Nanobody replacements against a DUF2218 domain-containing protein

The starting design is a nanobody (VHH) of 112 residues, modelled with all three CDR loops against a mostly helical patch of its target, a DUF2218 domain-containing protein from Alphaproteobacteria.

Target sequence: MTQTSTGSTATQKASGYLLQLCKHWSHKAEVSFTPEAGDIRFPNGNHLSLTAHSDHLAMRLDVPEDADLAQFQDVVDKHILRFAFREDLEISWAAA

Starting nanobody: EVQLVESGGGLVQAGGSLRLSCVASGIDIRLDFMAWYRQPPGNERDWVATIDFDETDYADSVKGRFTVSRDNAKNTLYLQMNSLEPEDTATYYCWDDIREIWGQGTLVTVSS

Numbering runs sequentially along each chain, without an antibody scheme. All structures and binding outcomes here come from a prediction model, not from measurement.

The nanobody's Phe33 lies against the target's His24, His79, Arg82 and Phe83, while its Ile98 rests on target Arg82, Phe83 and Phe85. Nanobody Asp52 hydrogen-bonds to both of those histidines, and its Asp32 and Glu55 form salt bridges with target Arg82 and Lys28, respectively. Each mutant is compared with the parent, the best design so far.

1. What does L31G do in CDR1? Result: Predicted binding is far weaker. Leu31 lies against target Arg82 and hydrogen-bonds to it through the backbone; with glycine, the model finds no reliable placement for the nanobody. Lost packing or added flexibility may be too costly in this particular parent, which is kept.

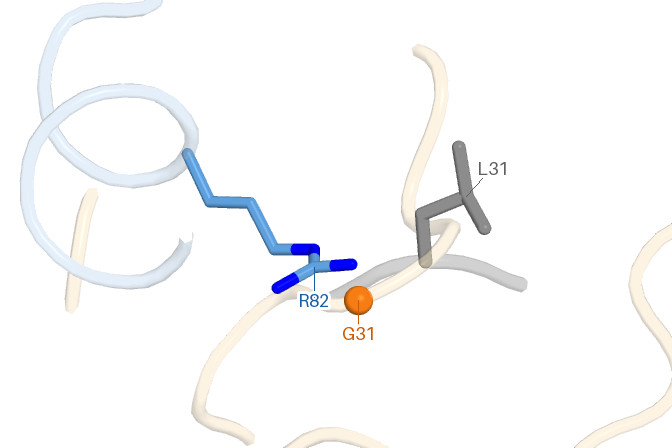
L31G beside target Arg82, with the old side chain gray, the new one orange and the target's residues blue. The close-ups each come from a single predicted structure, whose polar contacts are dashed; only those that persist from model to model count as bonds in the text.

2. How does D32Q, in CDR1, fare? Result: The mutant ranks better and becomes the parent. Asp32's salt bridge with target Arg82 gives way to a glancing contact from neutral glutamine. However, the nanobody's Arg30 gains a backbone hydrogen bond to Arg82, its Phe53 packs there, and its Arg99 no longer holds a like charge nearby. These changes appear to outweigh the lost bridge.

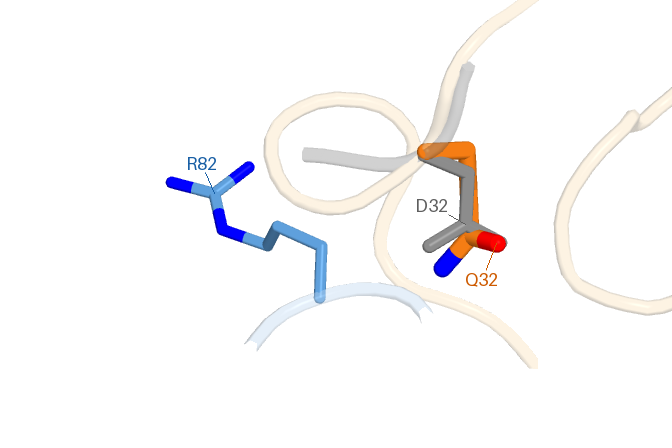
D32Q with target Arg82.

3. What follows from I98D in CDR3? Result: Predicted affinity decreases sharply. Ile98 covers target Arg82, Phe83 and Phe85 and makes a backbone hydrogen bond to target Gln20, whereas the mutant has no dependable pose. A carboxylate is probably costly to bury against two phenylalanines, even with an arginine nearby. Ile98 stays.

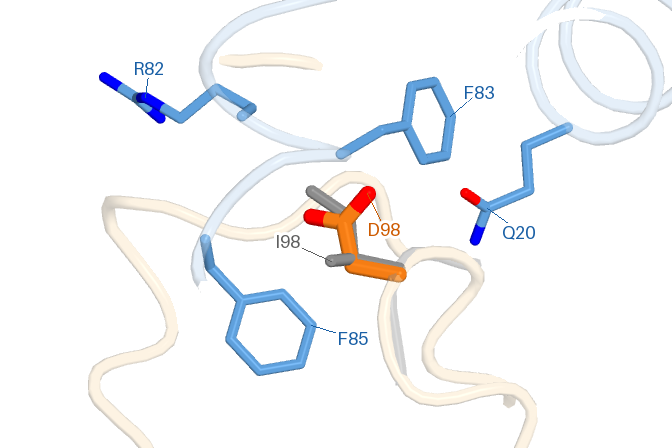
I98D laid onto the parent's pose, with target Gln20, Arg82, Phe83 and Phe85.

4. What is the effect of D57W in CDR2? Result: Predicted affinity increases, and the replacement is carried forward. Asp57 only grazes target His27 and Lys28, but tryptophan packs against both and against target His24 and Trp25. Its broad ring seems to repay two losses: nanobody Tyr37's hydrogen bond to His27 and nanobody Asp97's packing on His24.

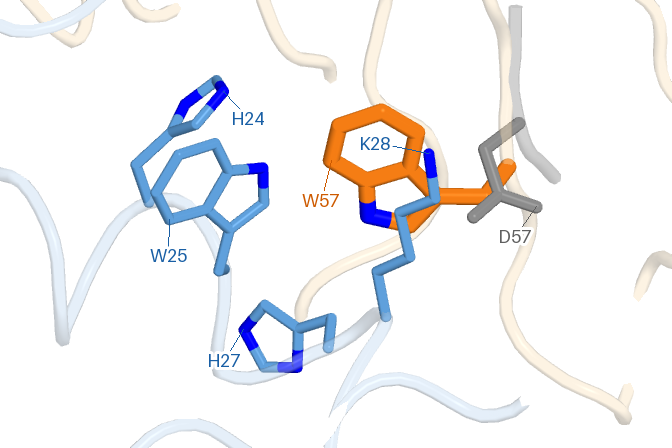
D57W with target His24, Trp25, His27 and Lys28.

5. What comes of D97E in CDR3? Result: The ranking is about the same, so the parent stays. The longer glutamate keeps the hydrogen bond to target His24 and adds packing there. Meanwhile, nanobody Trp57 leaves target Trp25, and Ile98 loses its backbone bond to target Gln20. Gain and losses may cancel.

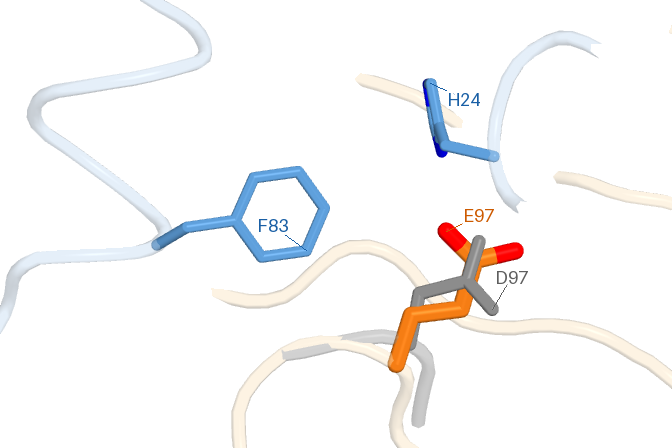
D97E with target His24 and Phe83.

6. What does L31G do now that the parent carries Gln32 and Trp57? Result: Predicted binding is essentially unchanged, and Leu31 is retained. Glycine preserves the backbone hydrogen bond to target Arg82, although the leucine's packing and nanobody Arg30's bond to that arginine disappear. The contrast with the first mutant suggests that this parent depends less on the leucine.

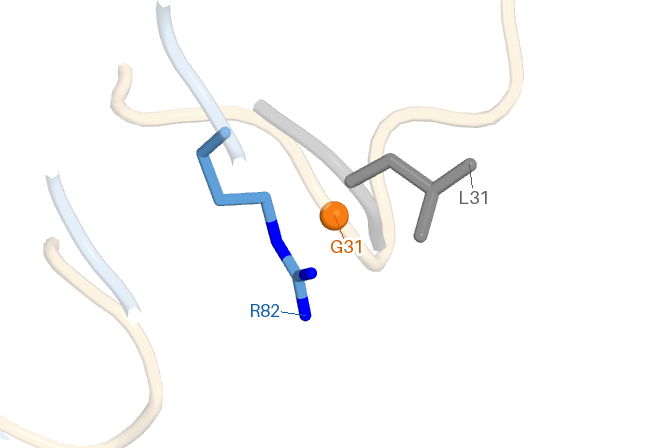
L31G with target Arg82.

7. How do R30H, W57F and E100A, one in each CDR, fare together? Result: The mutant ranks far worse and is dropped. His30 merely brushes target Arg82, where Arg30 makes a backbone bond. Phe57 keeps only target Lys28 from the tryptophan's patch, and Ala100 loses a faint contact with target Gln20. Nanobody Tyr37 regains its bond to target His27, but Ile98 loses its bond to Gln20. The smaller ring is a plausible cause, though it is not tested alone.

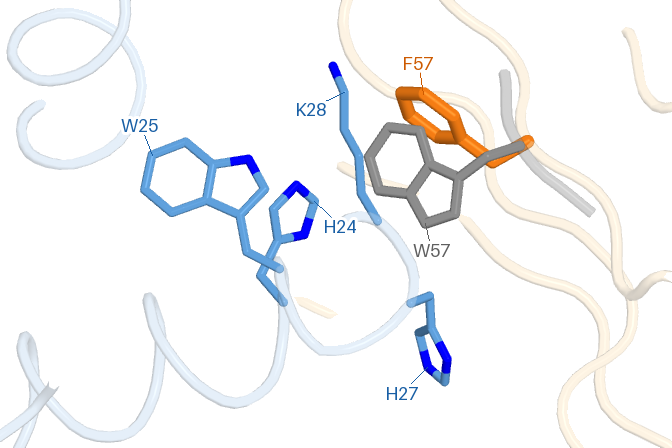
W57F with target His24, Trp25, His27 and Lys28.

8. What happens with F33E in CDR1 plus R99M and E100Y in CDR3? Result: By the model, this mutant is far less likely to bind, and the parent stands. Phe33 nestles among target His24, His79, Arg82 and Phe83, Arg99 lies on target Phe85, and Glu100 skims target Gln20. No convincing complex emerges after the replacements. Burying a charge at position 33 could explain this, but any of the three may contribute.

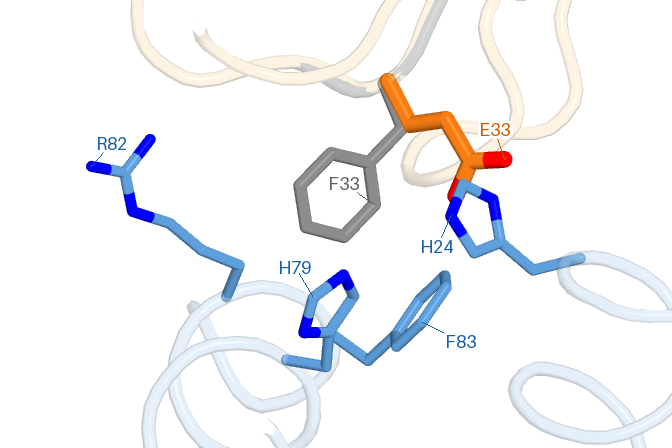
F33E laid onto the parent's pose, with target His24, His79, Arg82 and Phe83.

9. What does W57E do in CDR2? Result: Predicted binding is much weaker, so Trp57 stays. Glutamate packs only against target Lys28, giving up target His24, Trp25 and His27. A new salt bridge from nanobody Asp52 to Lys28 does not compensate. As with aspartate and phenylalanine here, the side chain seems to cover too little surface.

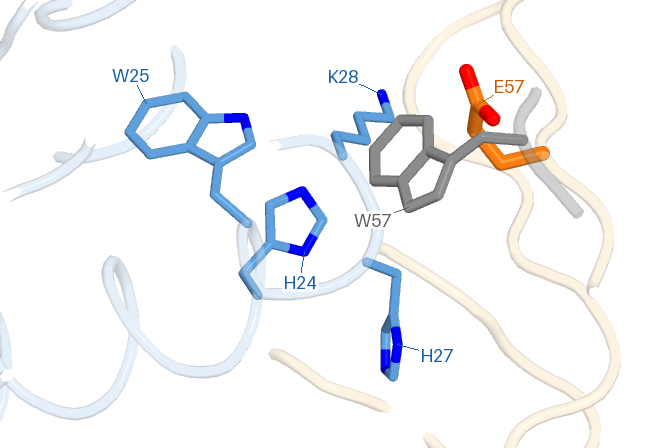
W57E with target His24, Trp25, His27 and Lys28.

10. How does the model respond to R99Y in CDR3? Result: Predicted affinity decreases steeply, and Arg99 is kept. The arginine packs against target Phe85, while the tyrosine mutant cannot be placed reliably. Tyrosine might seem a natural partner for that ring, and the contacts do not explain the loss.

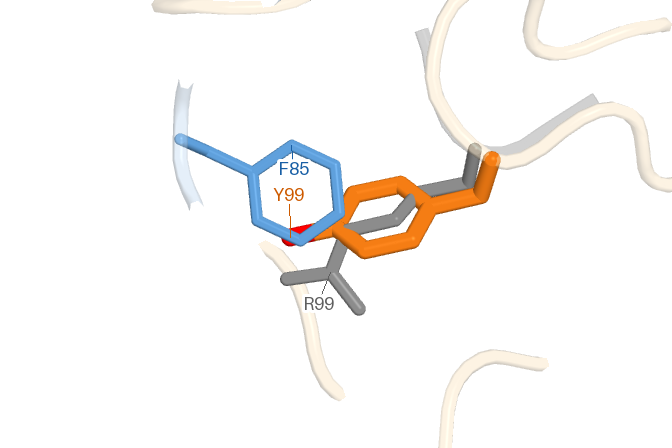
R99Y laid onto the parent's pose, with target Phe85.

11. What comes of F33I in CDR1? Result: It ranks far below the parent, which is retained. Isoleucine still touches target His24 and Arg82 but misses target His79 and Phe83. Nanobody Asp52 trades its bond to His24 and packing on His79 for a salt bridge with Arg82. The nanobody's Arg30 loses its backbone bond, while its Glu100 settles against target Gln20. The site apparently needs the ring's shape and reach as well as a nonpolar surface.

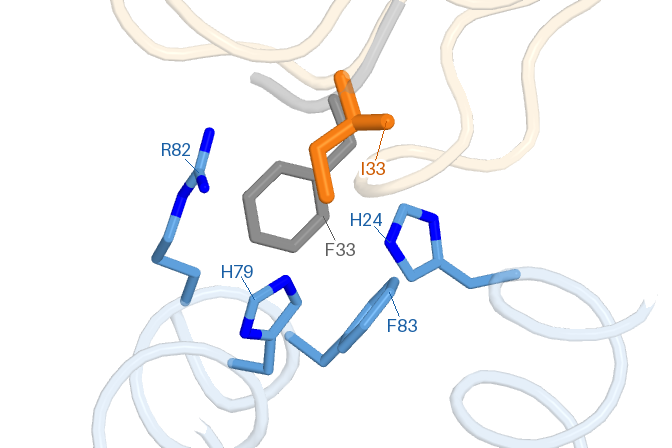
F33I with target His24, His79, Arg82 and Phe83.

12. What is the effect of L31A in CDR1? Result: Predicted affinity holds about level, and the parent stays. Alanine gives up the packing against target Arg82 but keeps the backbone hydrogen bond. As with glycine in this same parent, the leucine side chain looks dispensable.

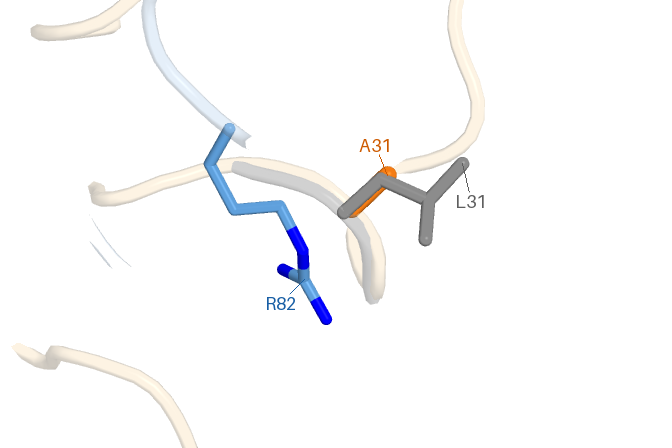
L31A with target Arg82.

13. What follows from T56I in CDR2 with D97E and I98V in CDR3? Result: Predicted binding is stronger, and all three enter the parent. Position 56 has no lasting target contact before or after. Glu97 adds packing to its hydrogen bond with target His24, and the smaller Val98 keeps all of isoleucine's contacts. The nanobody's backbone bond to target Arg82 passes from Leu31 to Gln32, and its Tyr37 bonds to target His27 again. Its Asp52 and Trp57 stop packing on target His79 and His27, respectively. D97E alone makes little difference, and no single replacement can be credited.

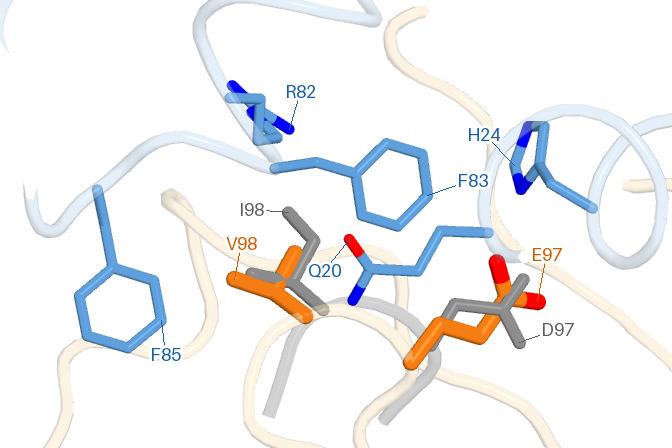
I98V and D97E with target Gln20, His24, Arg82, Phe83 and Phe85.

14. How do T50K and D52E in CDR2 fare with E100R in CDR3? Result: The model finds this mutant much less likely to bind, and it is set aside. In the parent, Asp52 hydrogen-bonds to target His24 and His79, Thr50 grazes target His24 and His27, and Glu100 brushes target Gln20. The mutant has no trustworthy pose. Longer side chains may crowd the histidines, but the three effects cannot be separated.

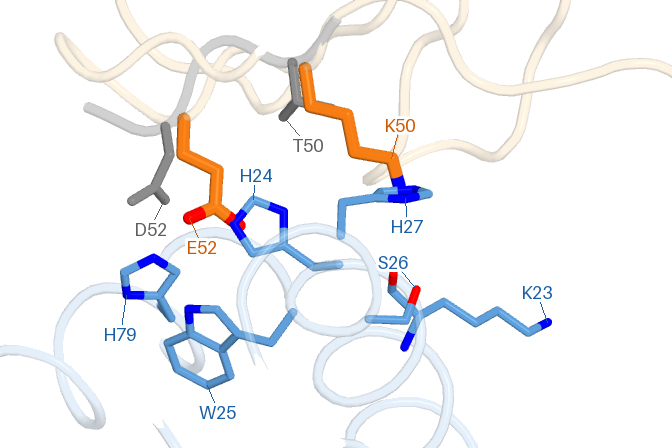
D52E and T50K laid onto the parent's pose, with target residues including His24, His27 and His79.

15. What does V98F do in CDR3? Result: The ranking is far worse, so Val98 remains. Phenylalanine keeps the contacts with target Gln20, Arg82, Phe83 and Phe85. However, nanobody Arg30 and Gln32 lose their backbone bonds to Arg82, Tyr37 loses its bond to target His27, and nanobody Arg99 nears the like-charged target Arg86. Nanobody Glu100 gains a salt bridge to target Lys23, and Asp52 packs on target His79, without making up the loss. The bulkier ring probably shifts the fit.

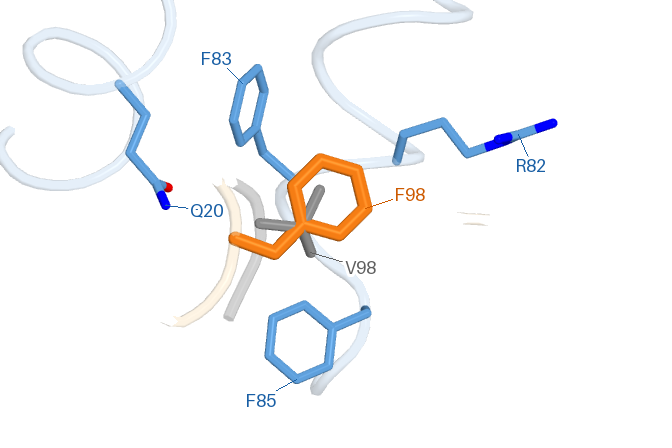
V98F with target Gln20, Arg82, Phe83 and Phe85.

16. What happens with R30E in CDR1? Result: Predicted binding hardly changes, and Arg30 is kept. Glutamate makes the same backbone hydrogen bond to target Arg82, and nanobody Asp52 gains packing on target His79. Reversing the charge probably matters little because the contact runs through the main chain.

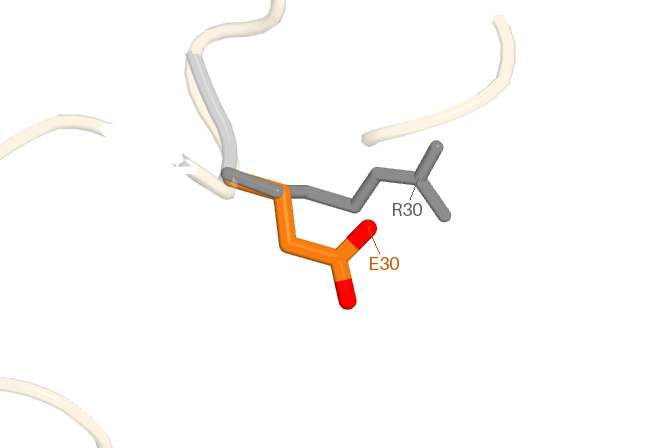
R30E, with no target residue close enough to be drawn.

17. What comes of E55S in CDR2 with R99L and E100M in CDR3? Result: Predicted affinity decreases greatly, and the parent stands. Ser55 loses the salt bridge to target Lys28, while Leu99 still packs on target Phe85 and Met100 still skims target Gln20. Nanobody Gln32 and Tyr37 lose their hydrogen bonds, though its Asp52 and Trp57 regain packing on target His79 and His27. The missing bridge is a reasonable suspect, but it is not isolated.

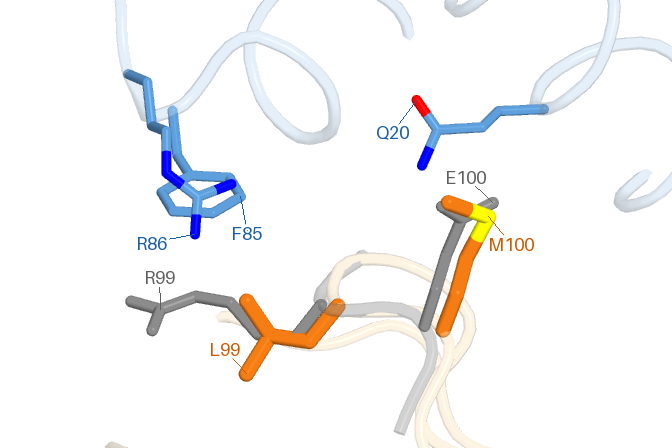
R99L and E100M with target Gln20, Phe85 and Arg86.

The best design is mutant 13, carrying D32Q, T56I, D57W, D97E and I98V. It ranks far better than the start, and its interface is predicted with confidence.

Final nanobody: EVQLVESGGGLVQAGGSLRLSCVASGIDIRLQFMAWYRQPPGNERDWVATIDFDEIWYADSVKGRFTVSRDNAKNTLYLQMNSLEPEDTATYYCWDEVREIWGQGTLVTVSS

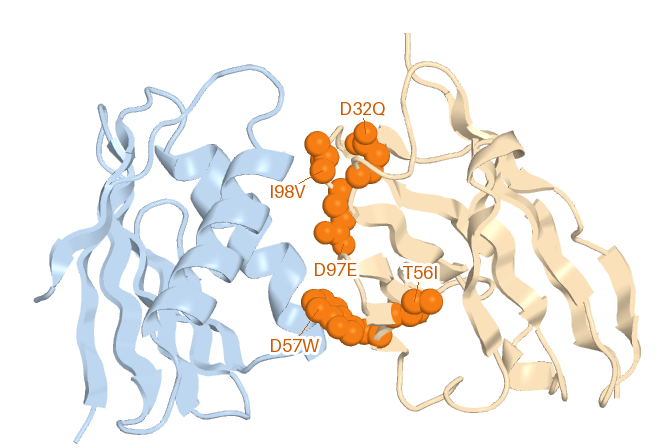
The whole final complex, with the target pale blue, the nanobody pale orange and the side chains that differ from the start as orange spheres.

Against this target, the predictions favor well-fitted packing at three nanobody positions: phenylalanine at 33 among target His24, His79, Arg82 and Phe83; tryptophan at 57 across target His24, Trp25 and Lys28; and valine or isoleucine at 98 against target Arg82, Phe83 and Phe85. They also favor glutamine over aspartate at 32, with the CDR1 backbone bonding to Arg82, and arginine over tyrosine at 99, beside Phe85.

The best design keeps its Asp52 and Glu97 bonded to target histidines and its Glu55 paired with target Lys28, although the need for each is not tested alone. Nanobody position 30 tolerates glutamate, and 31 tolerates small residues once Gln32 and Trp57 are present. The predictions argue against acidic residues at 57 and 98, smaller side chains at 33 and 57, and a bulky ring at 98.